Student: The target is an endoribonuclease from Bacteroidota. What chemical problem does its site pose?

Tutor: Its helices mix small alanines and greasy side chains with charged and polar ones, so a binder must cover the hydrophobic surface while accommodating polar neighbors. All structures and binding effects here are computed, not measured.

Student: The target sequence is MVVKKYILKTISALDGHYNAASVGDAVYYSKLAIIELCGWIESSMDDIVQHFADRKLKTASYQRIFRKEIKGKNYGFEYETNFRKMMHQTIGLHNMESIEVKLDRSGQIAILLAELNALKLLRNDAAHTHIDATKTYQAPSVTKAQLLRIYPILKEIDREVKAIR

The starting binder is MSPVFRFLRELGVSARALRRLKRKVREDPRFAEAFDELRDLFLRLRRGEAESSEFSEIYEKYRLDADDALLISLYQAAAVVYGEDPIRE

Predicted starting complex, target first:
Amino acid sequence: MVVKKYILKTISALDGHYNAASVGDAVYYSKLAIIELCGWIESSMDDIVQHFADRKLKTASYQRIFRKEIKGKNYGFEYETNFRKMMHQTIGLHNMESIEVKLDRSGQIAILLAELNALKLLRNDAAHTHIDATKTYQAPSVTKAQLLRIYPILKEIDREVKAIR
Amino acid sequence: MSPVFRFLRELGVSARALRRLKRKVREDPRFAEAFDELRDLFLRLRRGEAESSEFSEIYEKYRLDADDALLISLYQAAAVVYGEDPIRE
């Protein structure tokens, strides 16, 4: 189940620390909020497919194949190469096509692509850049706004997957 | 107000951010090229003629920071969905 309670609480707490921190310390809270959001997105994508696999795969052998060959080989949150590929392998092309057509009509796929690709840029910069006084990152409140735009889309995808017979 | 701007405001994009976007598109030709390339990318994505990996290529080509990358991408996502482009119209 895709839920936002813990991540929303975490990013809100980081925003509180950010606003109280010295300039030099504030950057850590900004970077951590980005990293936490990205981790939550990956976990949520995994949960969507895991709930389907738990319902449909009956043997321990196939649960192990799913964990190793599907979930274990699709880490990250890039849409086509990570999430969509994992969805194709889990629920099949027909079911994924139906979900995408529905969410594309409402613009949810386009918004999701915009958010995920901007976060990829941020996460890559945050993971590879040594912190110094000249480098700045978005406030955790901006990261929280991204969470609030992403969550309803992932929740809708989760709902659609749960409705597959 | 344009349905594109209304939608973006409902998503939490500030009026100040939208004015800044409009100003940068008008005043910075290289930023305007990035803006237009991202529109083309969203149109091609809807036709199944592109992949989202191309976002990174455009962001790097034009050296967009994360704020600009997100703002342009959210705007163009909405603009393509509504079939309007209030900044360019």
């Amino acid at each position: 189940m895709v839920v936002k309670k813990y991540i929303l609480k975490t990013i809100s707490a980081l925003d509180g620390h950010y606003n109280a921190a010295s300039v030099g310390d504030a950057v850590y809270y900004s970077k951590l909020a980005i990293i936490e959001l990205c981790g939550w997105i990956e976990s949520s994508m995994d949960d969507i497919v895991q709930h389907f696999a738990d319902r449909k795969l009956k043997t321990a052998s196939y649960q192990r194949i799913f964990r190793k060959e599907i979930k274990g080989k699709n880490y990250g949150f890039e849409y086509e190469t990570n999430f969509r590929k994992m969805m194709h392998q889990t629920i099949g092309l027909h079911n994924m096509e139906s979900i995408e057509v529905k969410l594309d009509r409402s613009g949810q796929i386009a918004i999701l692509l915009a958010e995920l690709n901007a976060l990829k840029l941020l996460r890559n910069d945050a993971a590879h850049t040594h912190i110094d006084a000249t480098k700045t990152y978005q406030a955790p409140s901006v990261t929280k706004a991204q969470l609030l735009r992403i969550y309803p889309i992932l929740k809708e995808i989760d709902r659609e997957v749960k409705a597959i017979r | 107000m344009s349905p594109v701007f209304r939608f973006l405001r409902e998503l939490g994009v500030s009026a100040r951010a939208l004015r800044r976007l409009k100003r940068k598109v008008r005043e910075d030709p290289r930023f305007a090229e990035a803006f237009d390339e991202l529109r083309d990318l969203f149109l091609r994505l809807r036709r199944g003629e592109a992949e989202s990996s191309e976002f990174s290529e455009i962001y790097e080509k034009y050296r967009l920071d994360a704020d600009d990358a997100l703002l342009i991408s959210l705007y163009q996502a909405a603009a393509v969905v509504y079939g309007e482009d209030p900044i360019r119209e």

Binder L45, in helix 3, only grazes target E80 and L113. Does L45F bring about stronger binding?

Tutor: No, predicted binding weakens greatly. The phenylalanine finds no steady partner, the binder shifts, and its L11 and L74 lose target I111. The ring may be too bulky here.

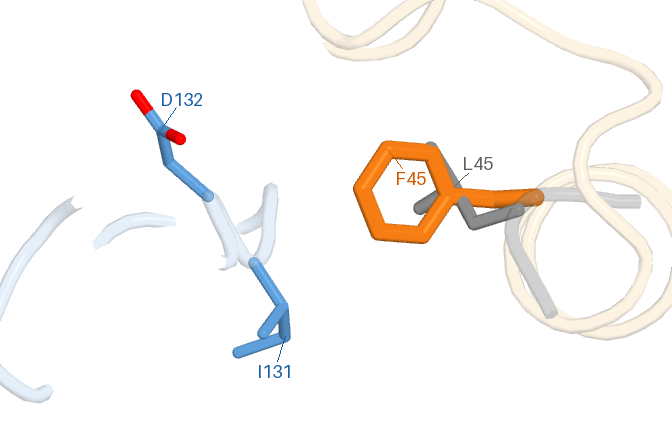
L45F near target I131 and D132, with the old binder overlaid on the new pose (old side chain gray, new orange, target residues blue). Dashes in these pictures mark polar contacts in a single prediction; only those that persist from model to model count as bonds in the text.

Student: Binder loop residue E51 brushes target E80, while L70 in helix 5 rests against E115, A118 and Q146. Does the E51R, L70A variant hold on more tightly?

Tutor: Seemingly not; its modelled grip loosens sharply. R51 still only brushes E80, A70 hardly reaches A118, and the binder moves, its L74 losing A114 and E115. Shrinking L70 probably leaves a gap, though neither substitution is isolated.

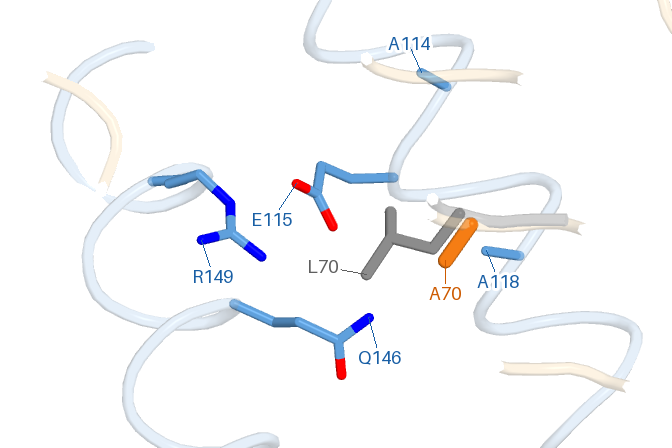
L70A with target A114, E115, A118, Q146 and R149.

Student: Binder S56, in helix 4, scarcely reaches target K120. What happens to binding with S56Q?

Tutor: It is predicted to rise, making this candidate the current lead. Q56 hydrogen-bonds to target N117, including its backbone, and lies against K120. Binder F42 also gains A114, and L74 gains R149. Glutamine's longer arm apparently delivers an amide where serine falls short.

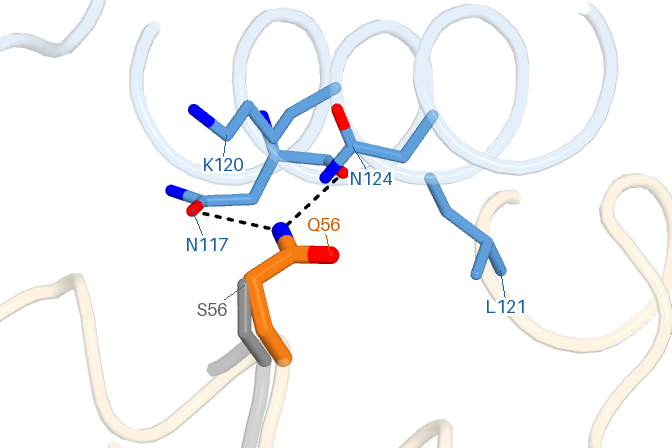
S56Q with target N117, K120, L121 and N124.

Student: In binder helix 5, A69 skims target L121, and L74 contacts I111, A114, E115 and R149. Do A69L and L74M strengthen binding over the current lead?

Tutor: No, computed binding is far weaker. L69 meets L121, but M74 keeps only R149, and binder Q56 loses its hydrogen bonds to N117. Leucine's branched shape may fit position 74 better, although either substitution could be responsible.

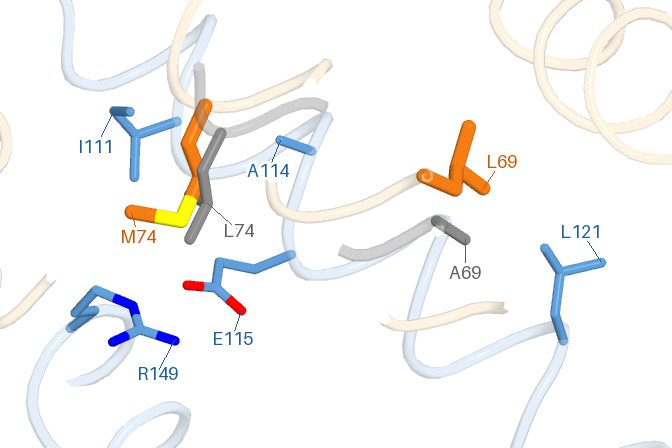
L74M and A69L with target I111, A114, E115, L121 and R149.

Student: With Q56 present, binder L45 still only grazes target E80 and L113. Does L45F grip more tightly in this setting?

Tutor: Seemingly not; the predicted grip is much looser. F45 now presses against L113, but hydrogen bonds from binder S52 to E80 and Q56 to N117 disappear. Again, the ring's bulk may disturb its neighbors.

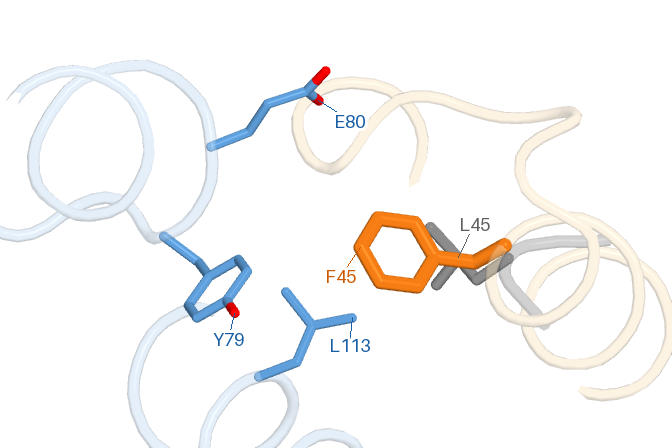
L45F with target Y79, E80 and L113.

Student: Binder S52, in helix 4, hydrogen-bonds to target E80, and L70 contacts E115, A118 and Q146. What happens with S52D and L70F?

Tutor: Predicted binding drops steeply. D52 still hydrogen-bonds to E80 but brings negative charges together. F70 trades Q146 for R149, and binder L74 loses E115. Repulsion, crowding or both could be responsible.

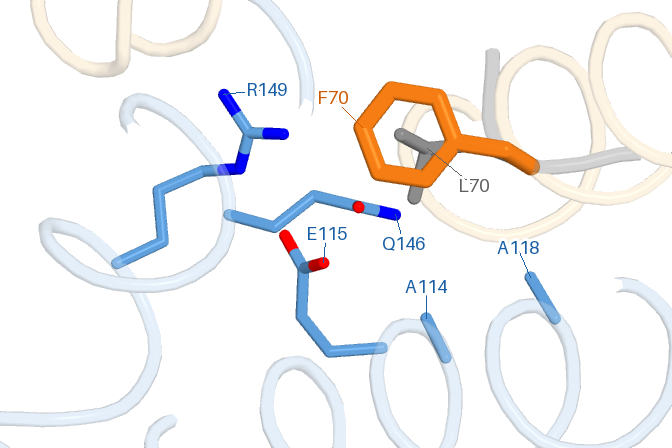
L70F with target A114, E115, A118, Q146 and R149.

Student: Binder E51 makes only glancing contact with target E80. Does E51V bring stronger binding?

Tutor: No, modelled binding weakens. V51 forms a backbone hydrogen bond to E80, and binder L45 gains A110 and L113, but Q56 loses a hydrogen bond to N117. That loss may matter, though the contacts don't clearly explain the result.

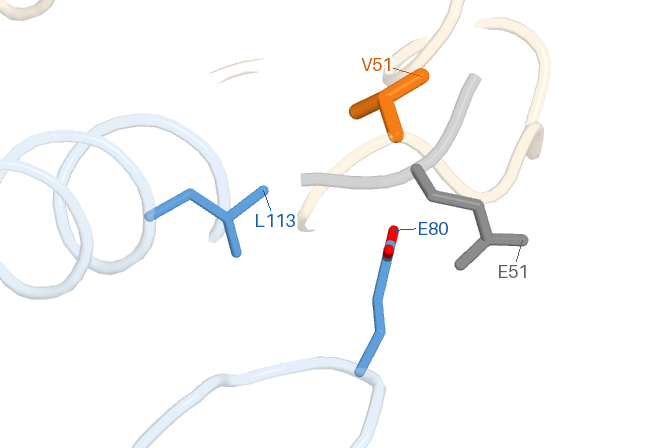
E51V with target E80 and L113.

Student: Binder F7, in helix 1, touches target I111, and V81, in helix 5, touches G107. Does the F7Y, V81H variant hold on more tightly?

Tutor: Seemingly yes, by prediction, and it becomes the current lead, retaining Q56. Y7 keeps I111, while H81 covers S106 as well as G107. Histidine may suit this small, partly polar patch, but the credit can't be assigned to either substitution alone.

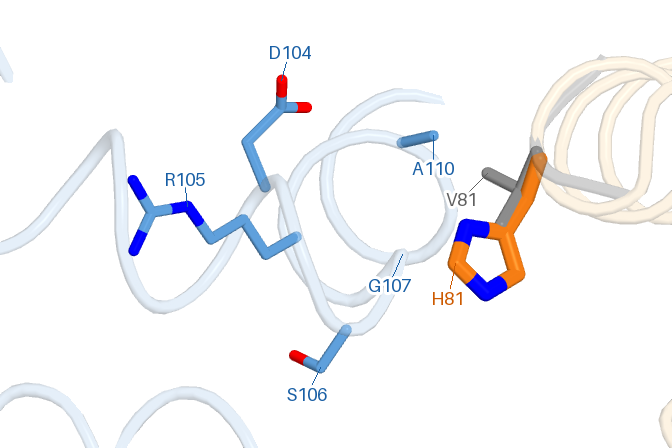
V81H with target D104, R105, S106, G107 and A110.

Student: Binder L70 still lies against target E115, A118 and Q146. What happens to binding with L70Y alone?

Tutor: It likely falls a long way, the predictions say. Y70 keeps those partners and hydrogen-bonds to E115 and R149, yet binder L74 loses A114 and E115. The new bonds apparently can't repay the disturbed packing next door.

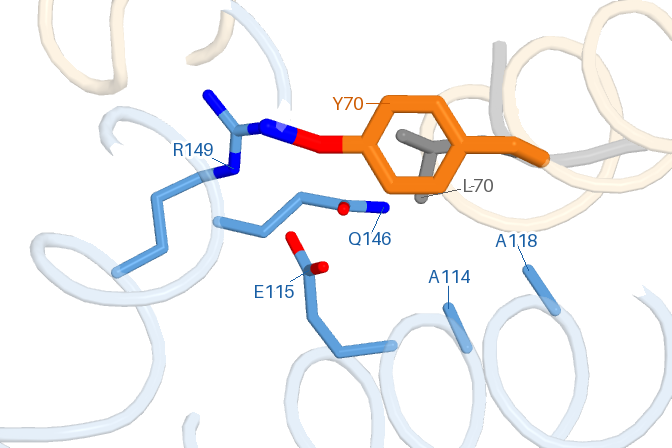
L70Y with target A114, E115, A118, Q146 and R149.

Student: Binder Y59, in helix 4, contacts target N117 and L121, while A77, in helix 5, meets A110 and I111. Do Y59L and A77N strengthen binding?

Tutor: No; predicted binding roughly matches the current lead, which stays. L59 just brushes N117, while N77 touches I111 and hydrogen-bonds to the backbone of S106. The binder shifts, its F42 gaining I111 as Y7 and L11 lose it. Gains and losses plausibly cancel.

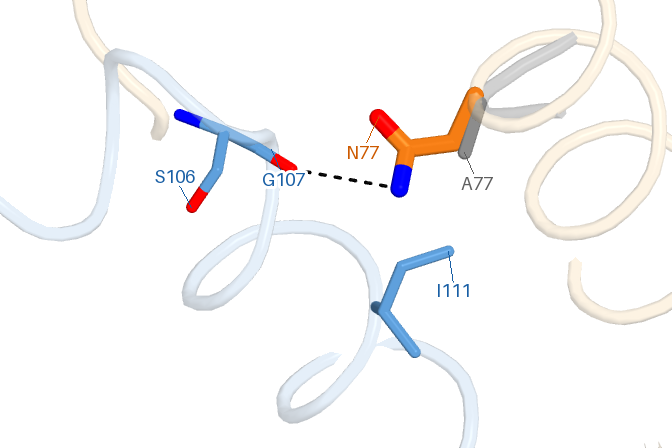
A77N with target S106, G107 and I111, the old binder overlaid on the new pose.

Student: Binder L74 contacts target I111, A114, E115 and R149, and A77 contacts A110 and I111. Does the L74W, A77G variant grip more tightly?

Tutor: Seemingly not; its computed grip slackens greatly. W74 hydrogen-bonds to E115 and moves onto A118 and Q146, while G77 has only faint contacts. The binder shifts, and its L11 loses I111 and R149. Tryptophan may be oversized, and glycine may destabilize the helix.

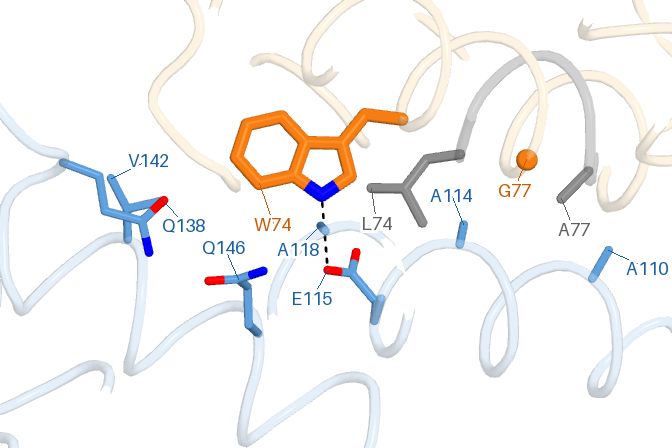
L74W and A77G with target A110, A114, E115, A118, Q138, V142 and Q146.

Student: Binder L45 skims target E80 and L113, and L70 meets E115, A118 and Q146. What happens with L45H and L70F?

Tutor: Predicted binding likely falls sharply. No reliable placement emerges, so contacts can't explain it, though rings have also fared poorly at both positions before.

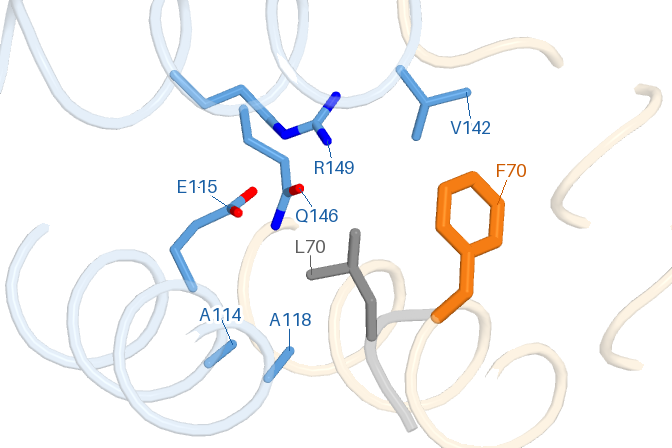
L70F with target A114, E115, A118, V142, Q146 and R149, the variant overlaid on the earlier design's pose.

Student: Binder F42, in helix 3, rests on target A110, and L74 on I111, A114, E115 and R149. Do F42L and L74W bring stronger binding?

Tutor: No, binding is predicted to be much weaker, and the binder's position is too uncertain to read contacts. Tryptophan at 74 is again suspect, but never appears alone.

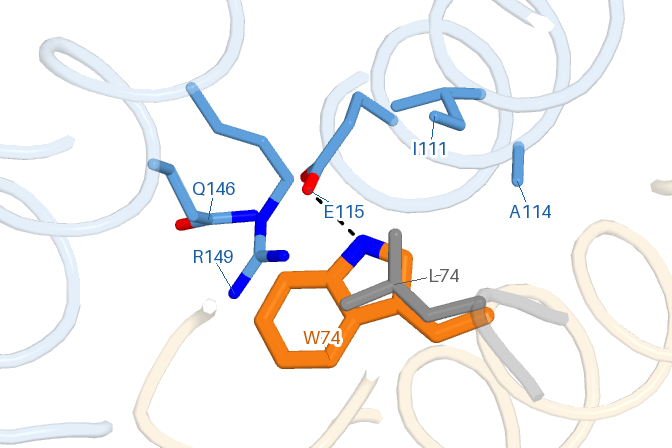
L74W with target I111, A114, E115, Q146 and R149.

Student: In the binder's loops, V13 grazes target R149 and E51 grazes E80. Does the V13T, E51I variant hold on more tightly?

Tutor: Seemingly not; its modelled hold is far looser. The binder docks differently, with T13 against target I35, E36 and G39 and its backbone hydrogen-bonded to E36. I51 has no steady partner. Why such modest changes relocate it is unclear.

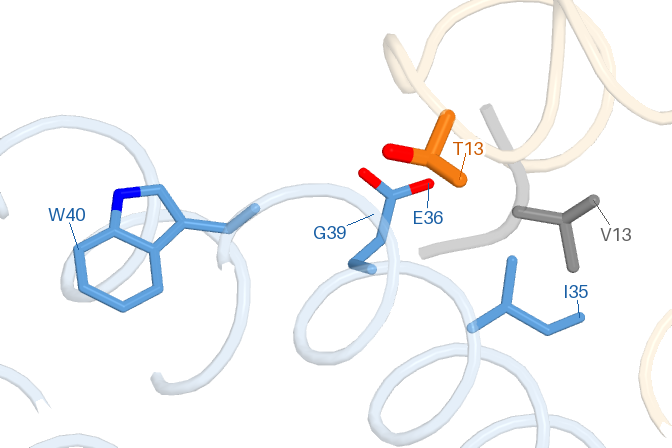
V13T with target I35, E36, G39 and W40, the old binder overlaid on the new pose.

Student: Binder Y59 touches target N117 and L121, and A77 touches A110 and I111. What happens with Y59I and A77W?

Tutor: Predicted binding likely stays put, so the current lead remains. I59 has no lasting contact, while W77 meets I111 and hydrogen-bonds to the backbone of S106. The binder shifts much as with Y59L and A77N, suggesting an alternative seating that tolerates larger residues at 77.

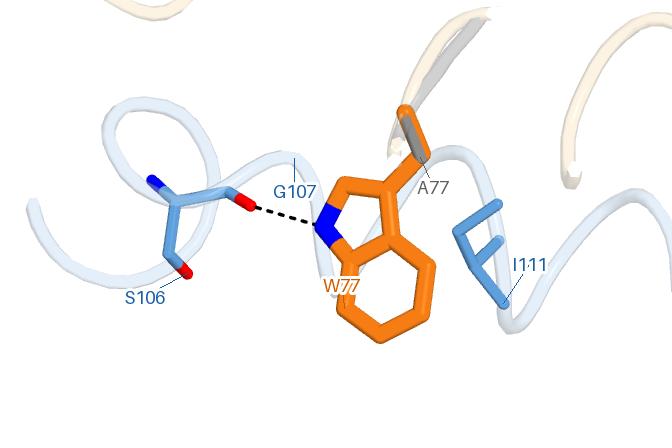
A77W with target S106, G107 and I111, the old binder overlaid on the new pose.

Student: Which design is best overall?

Tutor: The one carrying S56Q, F7Y and V81H, with a confidently modelled interface and far better predicted binding than the start: MSPVFRYLRELGVSARALRRLKRKVREDPRFAEAFDELRDLFLRLRRGEAESSEFQEIYEKYRLDADDALLISLYQAAAVHYGEDPIRE

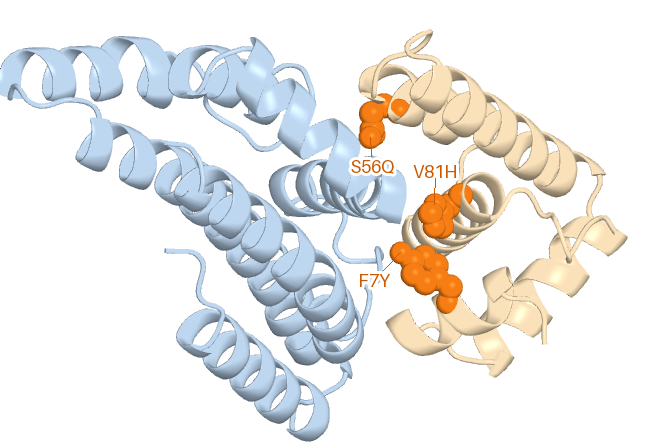
The final complex, with the target pale blue, the binder pale orange and the substituted side chains as orange spheres.

Student: What does this target want from a binder?

Tutor: The predictions favor leucines at binder positions 70 and 74, covering the target surface around I111, A114, E115 and A118, supported by L11 against I111 and R149, F42 against A110, and F55 against L113 and N117. On the polar side, they favor glutamine at 56 reaching N117, neutral serine at 52 beside E80, and the pairing of Y7 with H81. Positions 59 and 77 tolerate joint changes without gain.

They disfavor rings at 45 and 70 and valine at 51. Less certainly, since these came in pairs, they disfavor shrinking 70, replacing L74 and putting an acid at 52. Extra contacts seem to be a poor trade when they disturb L74's packing or Q56's hydrogen bonds.